The target is the Trk system potassium uptake protein TrkA.

Target sequence: MKVLVVGCGKFGVRVSEYLCRKNHDVVVIDNNPEAFHALGEEFTGKTVCGVGFDKDVLQQAGIVTSDVVISCASSDSLNAVVANIAKNIYHVPTVIARIYDPTRAKMFESMGIYTVSITRLGVDNVLEYLEENKVWRVLRKFANDDVQVIKVRVPLSLEGTPIKDLKEEGKMNVIAIERQGHSIFPLDDTICEYNDMIYFVIRKDYLNQAREKLQL

Starting minibinder sequence: SRESKERLFRILDRAEEKLERMPPTQEVRDVLELARVLKGVFRFWSEYLEQVAKELGSSFEEVEREAEEAKTPEEIFQVLAKLYKAFIRYGQQ

The predicted pose of the binder on its target:
Amino acid sequence: MKVLVVGCGKFGVRVSEYLCRKNHDVVVIDNNPEAFHALGEEFTGKTVCGVGFDKDVLQQAGIVTSDVVISCASSDSLNAVVANIAKNIYHVPTVIARIYDPTRAKMFESMGIYTVSITRLGVDNVLEYLEENKVWRVLRKFANDDVQVIKVRVPLSLEGTPIKDLKEEGKMNVIAIERQGHSIFPLDDTICEYNDMIYFVIRKDYLNQAREKLQL
Amino acid sequence: SRESKERLFRILDRAEEKLERMPPTQEVRDVLELARVLKGVFRFWSEYLEQVAKELGSSFEEVEREAEEAKTPEEIFQVLAKLYKAFIRYGQQ
Repeated sequence: MKVLVVGCGKFGVRVSEYLCRKNHDVVVIDNNPEAFHALGEEFTGKTVCGVGFDKDVLQQAGIVTSDVVISCASSDSLNAVVANIAKNIYHVPTVIARIYDPTRAKMFESMGIYTVSITRLGVDNVLEYLEENKVWRVLRKFANDDVQVIKVRVPLSLEGTPIKDLKEEGKMNVIAIERQGHSIFPLDDTICEYNDMIYFVIRKDYLNQAREKLQL
Repeated sequence: SRESKERLFRILDRAEEKLERMPPTQEVRDVLELARVLKGVFRFWSEYLEQVAKELGSSFEEVEREAEEAKTPEEIFQVLAKLYKAFIRYGQQ
């Protein structure tokens, strides 16, 4: 891919170096020529010194033929405007604007600017991490939500229960057990242990009965 | 025309001046940053400004009045948004 990175701060350097490691064509724009010194030996791309919304700088950097534009300078307004120029004037297929403050995202959205908030992404990661500790976690739904793959942590009350007792023909079956970092494909006489993570396939119309069977 | 370009920059200059005199709340700082970025964009894309004026059309004088009469950062933001949308609409042609 041809990737144009606007801004050579910490985020821009890391992105540029990773993209070069993946053999992409990378051009980095920054208005401070000293910023380019942060690019290490892994960076095999080009640098262009200039203002990120300057038409001549963007064309010198090859925006016309770029597949991706990542705007990640220190100014949220600059990033939003550069991204929008790339998307709406140069028709770059993939455009990402780094927006630090999510409250500014509403301002930019009212102008029709697509934004990605780093703060919102961080909050989403924290919320996802907290969800990992649930006793009952839905991983997948399919067949018009009629069938669900569910991850369940075994309570102490079920320790010693054979897997065959956790099944219901046509309604609920066991896929695998995760125990102490290892996976087990259980047999009917396999015994579950406290704190096992058991992966089930359960029909939607059996979910309440499954919770009762698992004592949840 | 040259006059149209001068009028567009006058709108942006007026917006910036008003924001600089307001109490520096976060909203004021955000809109001021946007105004400064748009002014820079218009400077580096100056050959397109006659078409921006054309895209504004009959709304141009209304936007000038809105910039002169604006008293809040939200009112100034609406002026900036109109200029920006005219700029982008031309570029999409």

All structures and binding effects described here are predicted by computation, not measured.

## Round 1: L34S/W45Q

What happens when L34S/W45Q puts two polar side chains into helix 2 of the binder?

Result: The variant is a far poorer predicted binder, and the starting design remains the baseline. Originally, binder L34 rests on target M111, while binder W45 hydrogen-bonds to the backbone of target F53 and lies against K55, I85, I89 and Y90. The variant cannot be placed reliably on the target. Lost hydrophobic surface is a likely cause, though each mutation's share is unknown.

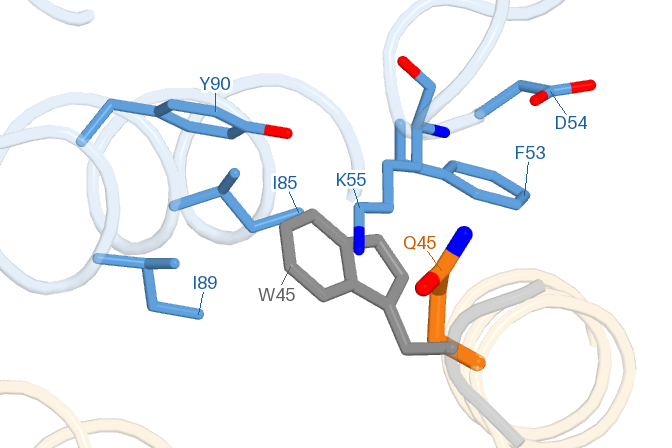
W45Q beside target F53, K55, I85, I89 and Y90, with the old side chain gray, the new one orange and target residues blue. Each close-up shows one of several predicted models, with close polar atoms joined by dashes; some don't hold up in repeat predictions, and the text doesn't count them.

## Round 2: Y84F

How does the design respond to Y84F, which removes a hydroxyl from binder helix 4?

Result: The modelled interface improves, and Y84F joins the baseline. The tyrosine hydrogen-bonds to target N84 and touches N84, M111 and I113. Phenylalanine gives up that bond and sits against target V81, N84 and I113. Elsewhere, binder L34 gains target S77 and F108, while binder I88 loses target I89. This largely nonpolar patch seems to suit a plain aromatic ring better than one bearing a hydroxyl.

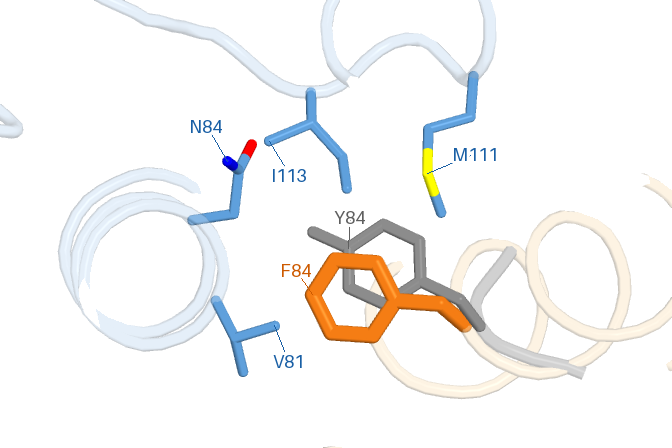
Y84F with target V81, N84, M111 and I113.

## Round 3: E33Q/A81Y

E33Q/A81Y removes a charge from binder helix 2 and adds a ring to helix 4. What follows?

Result: The pair is predicted to impair binding and is dropped. Binder Q33 still hydrogen-bonds to target S75 and S77, but lacks the glutamate's salt bridge to R104 and its bond to the S77 backbone. Binder Y81 touches target M111 just as alanine does, while binder K85 loses that contact. Either the thinner polar network or the added bulk could be responsible.

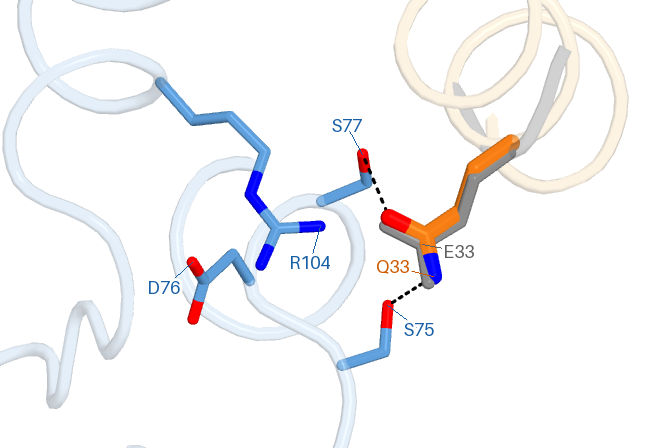
E33Q with target S75, D76, S77 and R104.

## Round 4: F77R/I88Y

What is the effect of F77R/I88Y, both in binder helix 4?

Result: The modelled interface deteriorates, so the baseline stands. Binder R77 keeps the phenylalanine's contacts with target M107 and M111 and adds a hydrogen bond to S110. Binder Y88 reaches target N84 as well as N88. However, target S77 loses its backbone bond to binder E33 and its contact with binder L34, and binder K85 leaves target M111. These losses, or a charge placed beside methionines, may outweigh the gains.

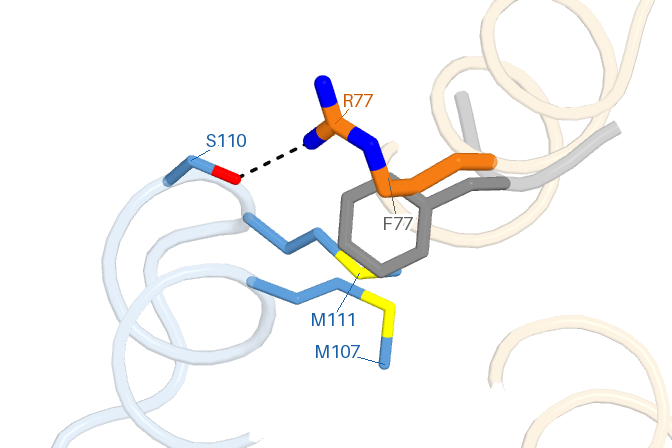
F77R with target M107, S110 and M111.

## Round 5: E33S/V37L

E33S/V37L shortens one side chain and lengthens another in binder helix 2. How does it fare?

Result: This is a poorer predicted binder and is not kept. Binder S33 has no lasting target contact, whereas glutamate bonds to target S75, S77 and R104. Binder L37 retains target F53, S77 and L78 but loses V81, and binder L34 leaves target S77. Serine is probably too short for the polar site, and leucine may fit less snugly than valine.

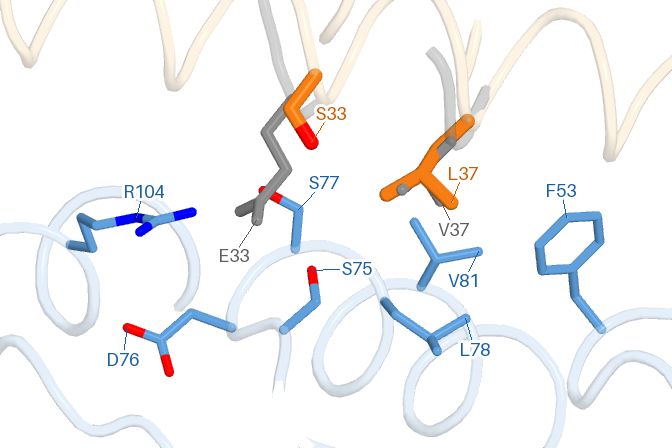
E33S/V37L with target F53, S75, S77, L78, V81 and R104.

## Round 6: L38W/G91L

What comes of L38W/G91L, which enlarges residues in binder helices 2 and 4?

Result: The modelled interface deteriorates sharply, and both mutations are discarded. Binder W38 presses on target V81, which leucine only grazes. Binder L91 meets target I89 but lacks the glycine's backbone hydrogen bond to target H91. Meanwhile, binder E33 loses its bond to the target S77 backbone, and binder L34 and F84 lose target F108 and V81, respectively. The extra bulk may push neighbors out of position.

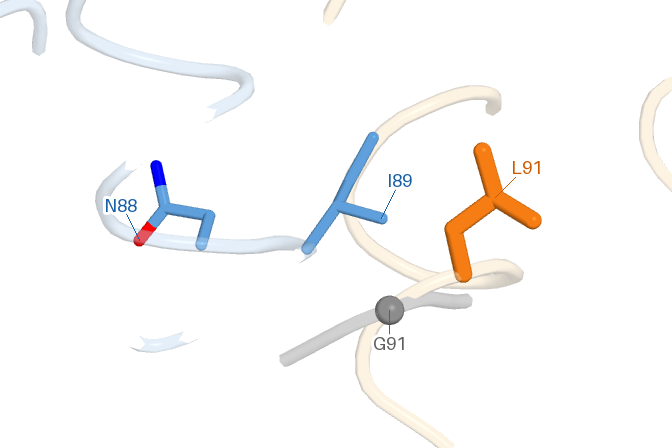
G91L with target N88 and I89.

## Round 7: F44S/E47D

F44S/E47D shrinks two side chains in binder helix 2. What does the prediction show?

Result: The pair is predicted to improve binding and enters the baseline alongside Y84F. Binder F44 lies against target V51, F53 and D54; serine keeps D54 and hydrogen-bonds to the backbone of K55. Binder D47 preserves the salt bridge to target K55, although binder E33 loses its bond to the target S77 backbone. A small polar residue may suit this charged stretch, but neither mutation is tested alone.

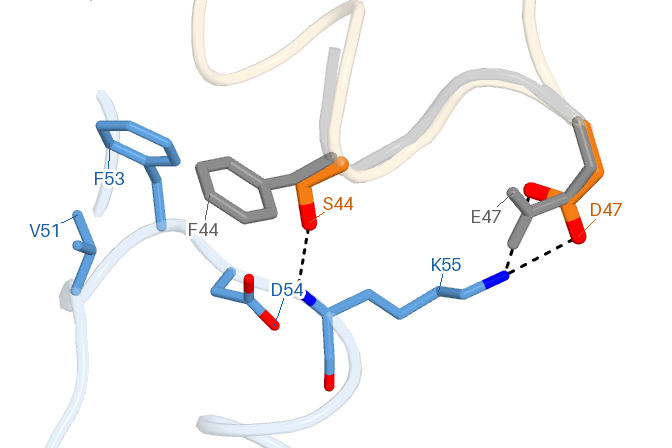
F44S/E47D with target V51, F53, D54 and K55.

## Round 8: L34F/F87M

What happens when L34F/F87M adds a ring to binder helix 2 and removes one from helix 4?

Result: Predicted binding is about the same, and the baseline is retained. Binder F34 adds target V81 to the leucine's contacts with S77 and F108. Binder M87 only brushes target I89, whereas phenylalanine covers I85 and I89. A gain at one site may offset a loss at the other.

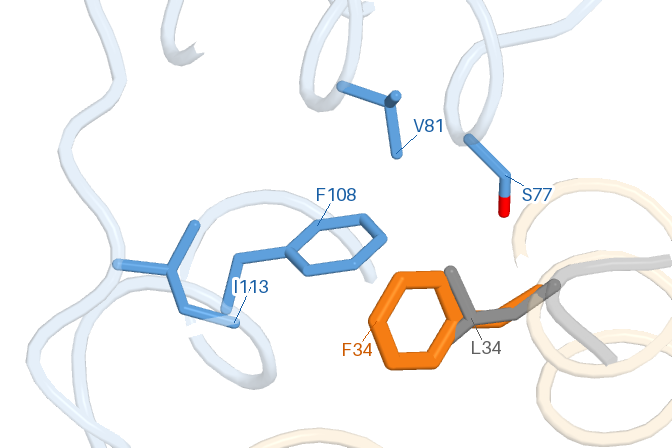
L34F with target S77, V81, F108 and I113.

## Round 9: E33D/K39R

How does E33D/K39R, which conserves both charges in binder helix 2, affect the design?

Result: The modelled interface is comparable, and neither mutation is adopted. Binder D33 hydrogen-bonds to target S75 and S77 as glutamate does, though without the same close packing. Neither lysine nor arginine at binder position 39 engages the target consistently. The shorter acid appears sufficient to reach the serines.

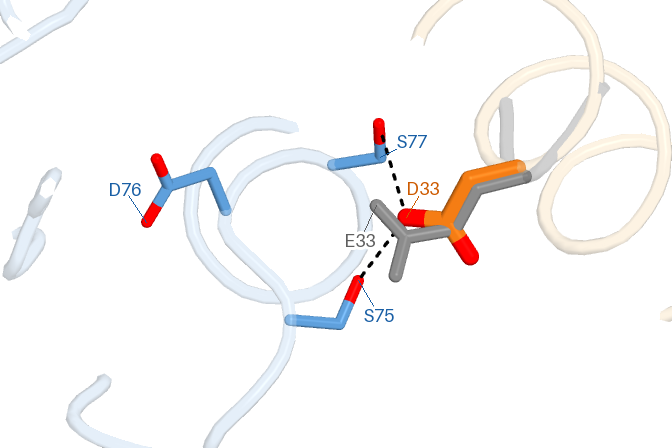
E33D with target S75, D76 and S77.

## Round 10: L34H/K85R

L34H/K85R places histidine in binder helix 2 and arginine in helix 4. What is the outcome?

Result: Predicted binding hardly shifts, leaving the baseline in place. Binder H34 stays against target S77 and hydrogen-bonds to it, but loses F108. Binder R85 gives up the lysine's packing and backbone hydrogen bond with target M111, and binder E33 loosens against target S75. The new bond may compensate, or the lost contacts may contribute little.

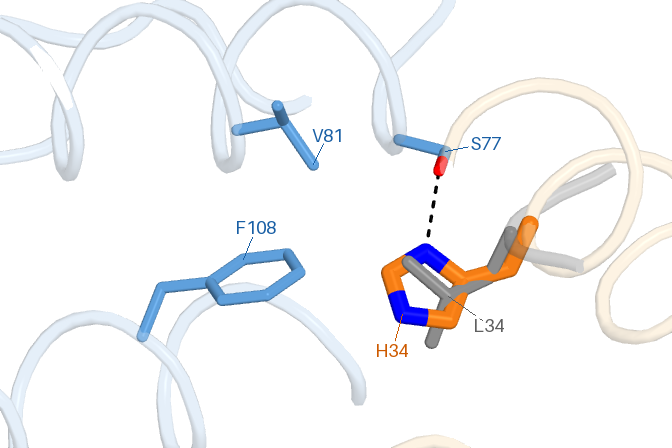
L34H with target S77, V81 and F108.

## Round 11: F84V

What does F84V do by substituting a small branched side chain in binder helix 4?

Result: It is predicted to impair binding severely, so phenylalanine stays. The ring spans target V81, N84 and I113, while valine reaches only M111. Binder Y48 gains target I89, and binder E33 no longer nestles against target S75. As the sole mutation, F84V accounts for the decline, suggesting that this site needs a ring's size and reach as well as nonpolar character.

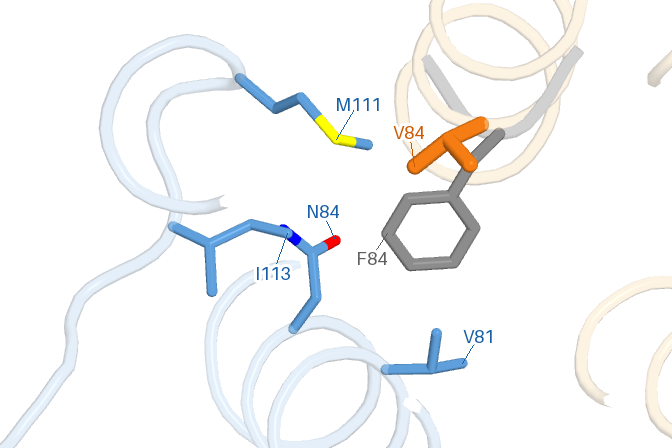
F84V with target V81, N84, M111 and I113.

## Round 12: I76A

I76A trims a side chain in binder helix 4. How does the variant compare?

Result: It is a similar predicted binder and is not carried forward. Neither residue at binder position 76 holds a contact with the target, which probably explains the tolerance. Binder E33 loses its packing against target S75, apparently at little cost.

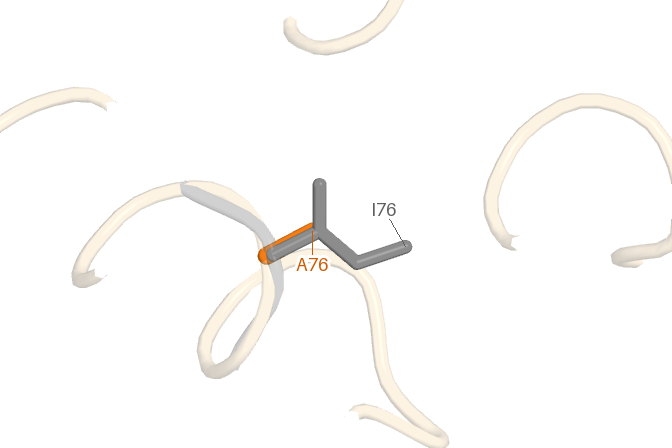
I76A, with no target residue near enough to be drawn.

## Round 13: D47L/F84N

What follows from D47L/F84N, which makes one binder position in helix 2 nonpolar and one in helix 4 polar?

Result: The modelled interface deteriorates, and the baseline holds. Binder L47 forfeits the salt bridge to target K55. The binder's new asparagine hydrogen-bonds to target N84 and touches M111, but leaves V81 and I113. Binder Y48 and I88 gain target K55 and I89, respectively, while binder Q92 loses its hydrogen bond to target N88. Both the missing ring and the missing charge are plausible causes.

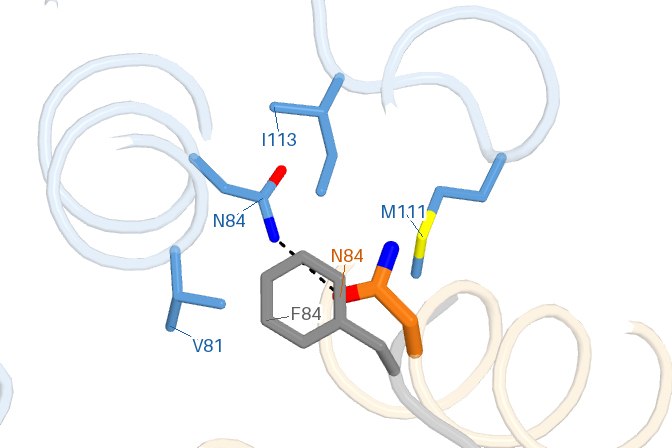
F84N with target V81, N84, M111 and I113.

## Round 14: V41L/S44N

V41L/S44N modestly enlarges two residues in binder helix 2. What is the effect?

Result: Predicted binding stays level, so the baseline is unchanged. Binder L41 keeps target F53 and adds V81. Binder N44 keeps the serine's contacts with target D54 and K55, adding contact with F53 and a hydrogen bond to D54. Binder F87, however, loses target I85, which may cancel these gains.

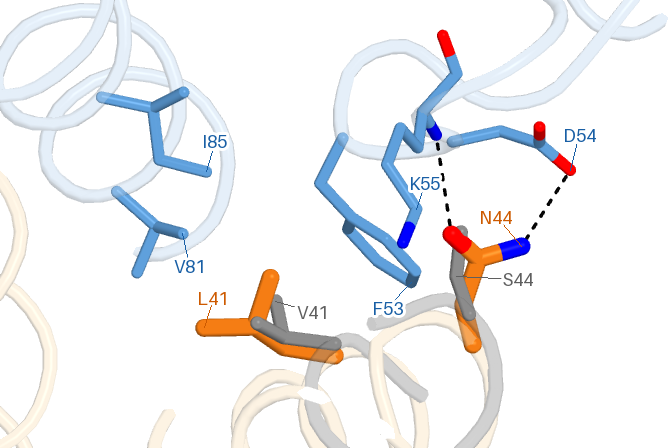
V41L/S44N with target F53, D54, K55, V81 and I85.

## Round 15: E33D/Y48W

How does the design fare with E33D/Y48W, a shorter acid and a larger ring in binder helix 2?

Result: It is a better predicted binder and becomes the baseline. Binder Y48 only skims target K55, whereas tryptophan settles on target I89, which binder I88 now touches too. Binder D33 keeps the hydrogen bonds to target S75 and S77 with less packing. Since the pair containing E33D makes little difference in round 9, fuller burial of target I89 is a plausible explanation, although Y48W is not tested alone.

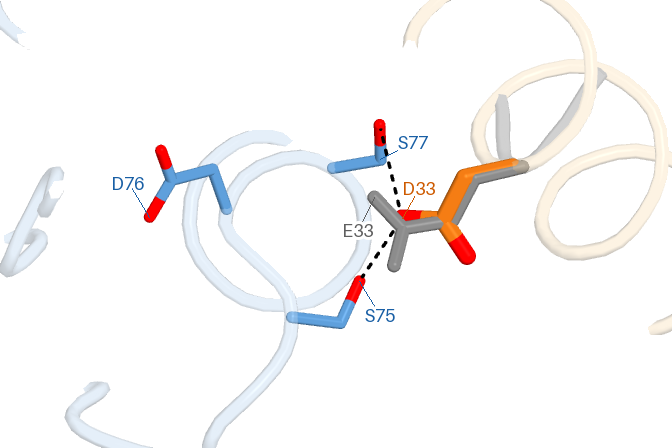
E33D with target S75, D76 and S77.

## Round 16: F77L

F77L exchanges an aromatic side chain for an aliphatic one in binder helix 4. What happens?

Result: The modelled interface is about as good, and the baseline keeps phenylalanine. Both residues lie against target M107 and M111. Binder D30 gains target M107, while binder I88 loses target N84. The flexible methionines seem to accept either hydrophobic shape.

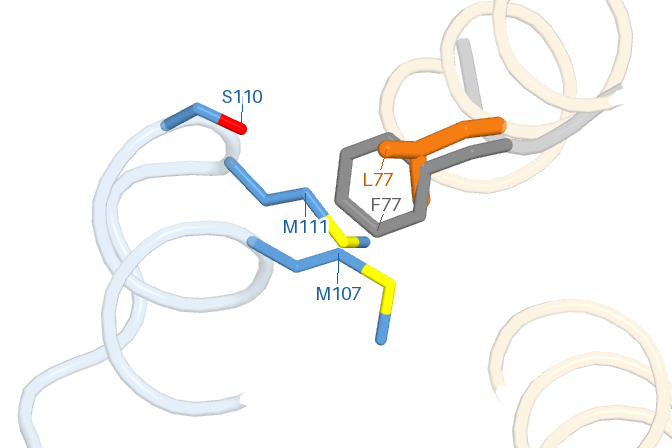
F77L with target M107, S110 and M111.

## Round 17: D33N/G91Y

What comes of D33N/G91Y, which neutralizes an acid in binder helix 2 and adds a ring to helix 4?

Result: The pair is predicted to impair binding greatly and is set aside. Binder N33 keeps the hydrogen bond to target S75 but not S77. Binder Y91 leans on target I89, where glycine only grazes N88 and I89. Binder W48 loses target I89, and binder L34 loses its backbone hydrogen bond with target S77. Tyrosine may crowd out the tryptophan, but the lost acid could also matter.

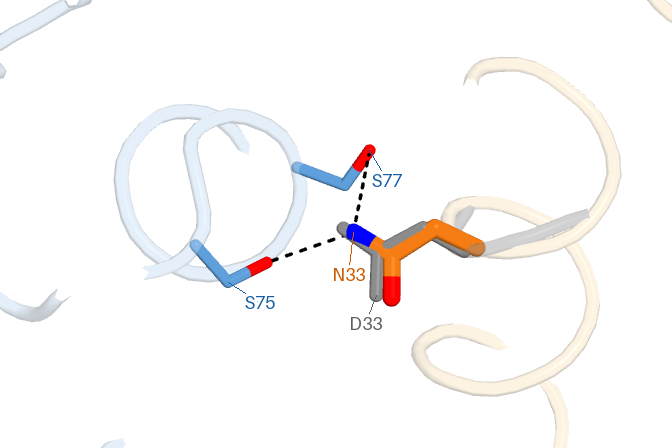
D33N with target S75 and S77.

## The final design

The best design is the baseline from round 15. It carries E33D/F44S/E47D/Y48W/Y84F and is a far better predicted binder than the starting design.

Final sequence: SRESKERLFRILDRAEEKLERMPPTQEVRDVLDLARVLKGVFRSWSDWLEQVAKELGSSFEEVEREAEEAKTPEEIFQVLAKLFKAFIRYGQQ

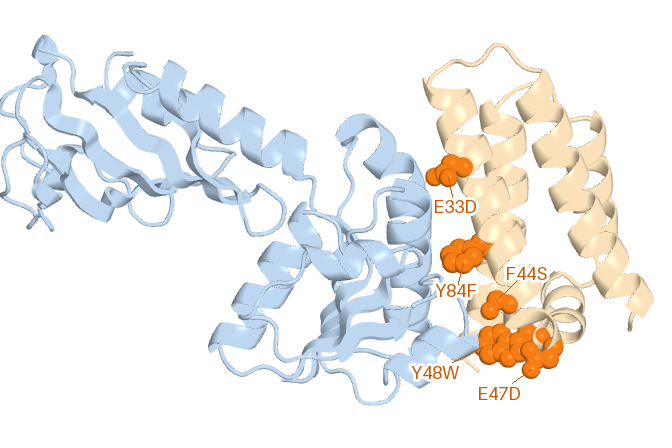
The whole final complex, with the target pale blue, the binder pale orange and side chains that differ from the start as orange spheres.

## What this target wants

The predictions favor a hydrophobic face on binder helices 2 and 4, bordered by polar contacts. The clearest preference is for phenylalanine at binder position 84, against target V81, N84 and M111: tyrosine is poorer there and valine far poorer. Binder V37 and V41 cover target F53, while binder W45, W48, F87 and I88 gather around target I89. Binder position 77 accepts phenylalanine or leucine against target M107 and M111, and binder position 34 appears to tolerate leucine, phenylalanine or histidine.

At the borders, the favored designs have an acid at binder position 33 for target S75 and S77, a small polar residue at binder position 44 for target D54 and the K55 backbone, and an acid at binder position 47 for target K55. Binder D30 and Q92, never varied, pair with target R104 and N88, respectively.

The predictions argue against removing the binder's ring at position 84. Less certainly, because the evidence comes from paired mutations, they disfavor an uncharged residue at 33, a bulky replacement for G91, and the combinations L34S/W45Q and F77R/I88Y.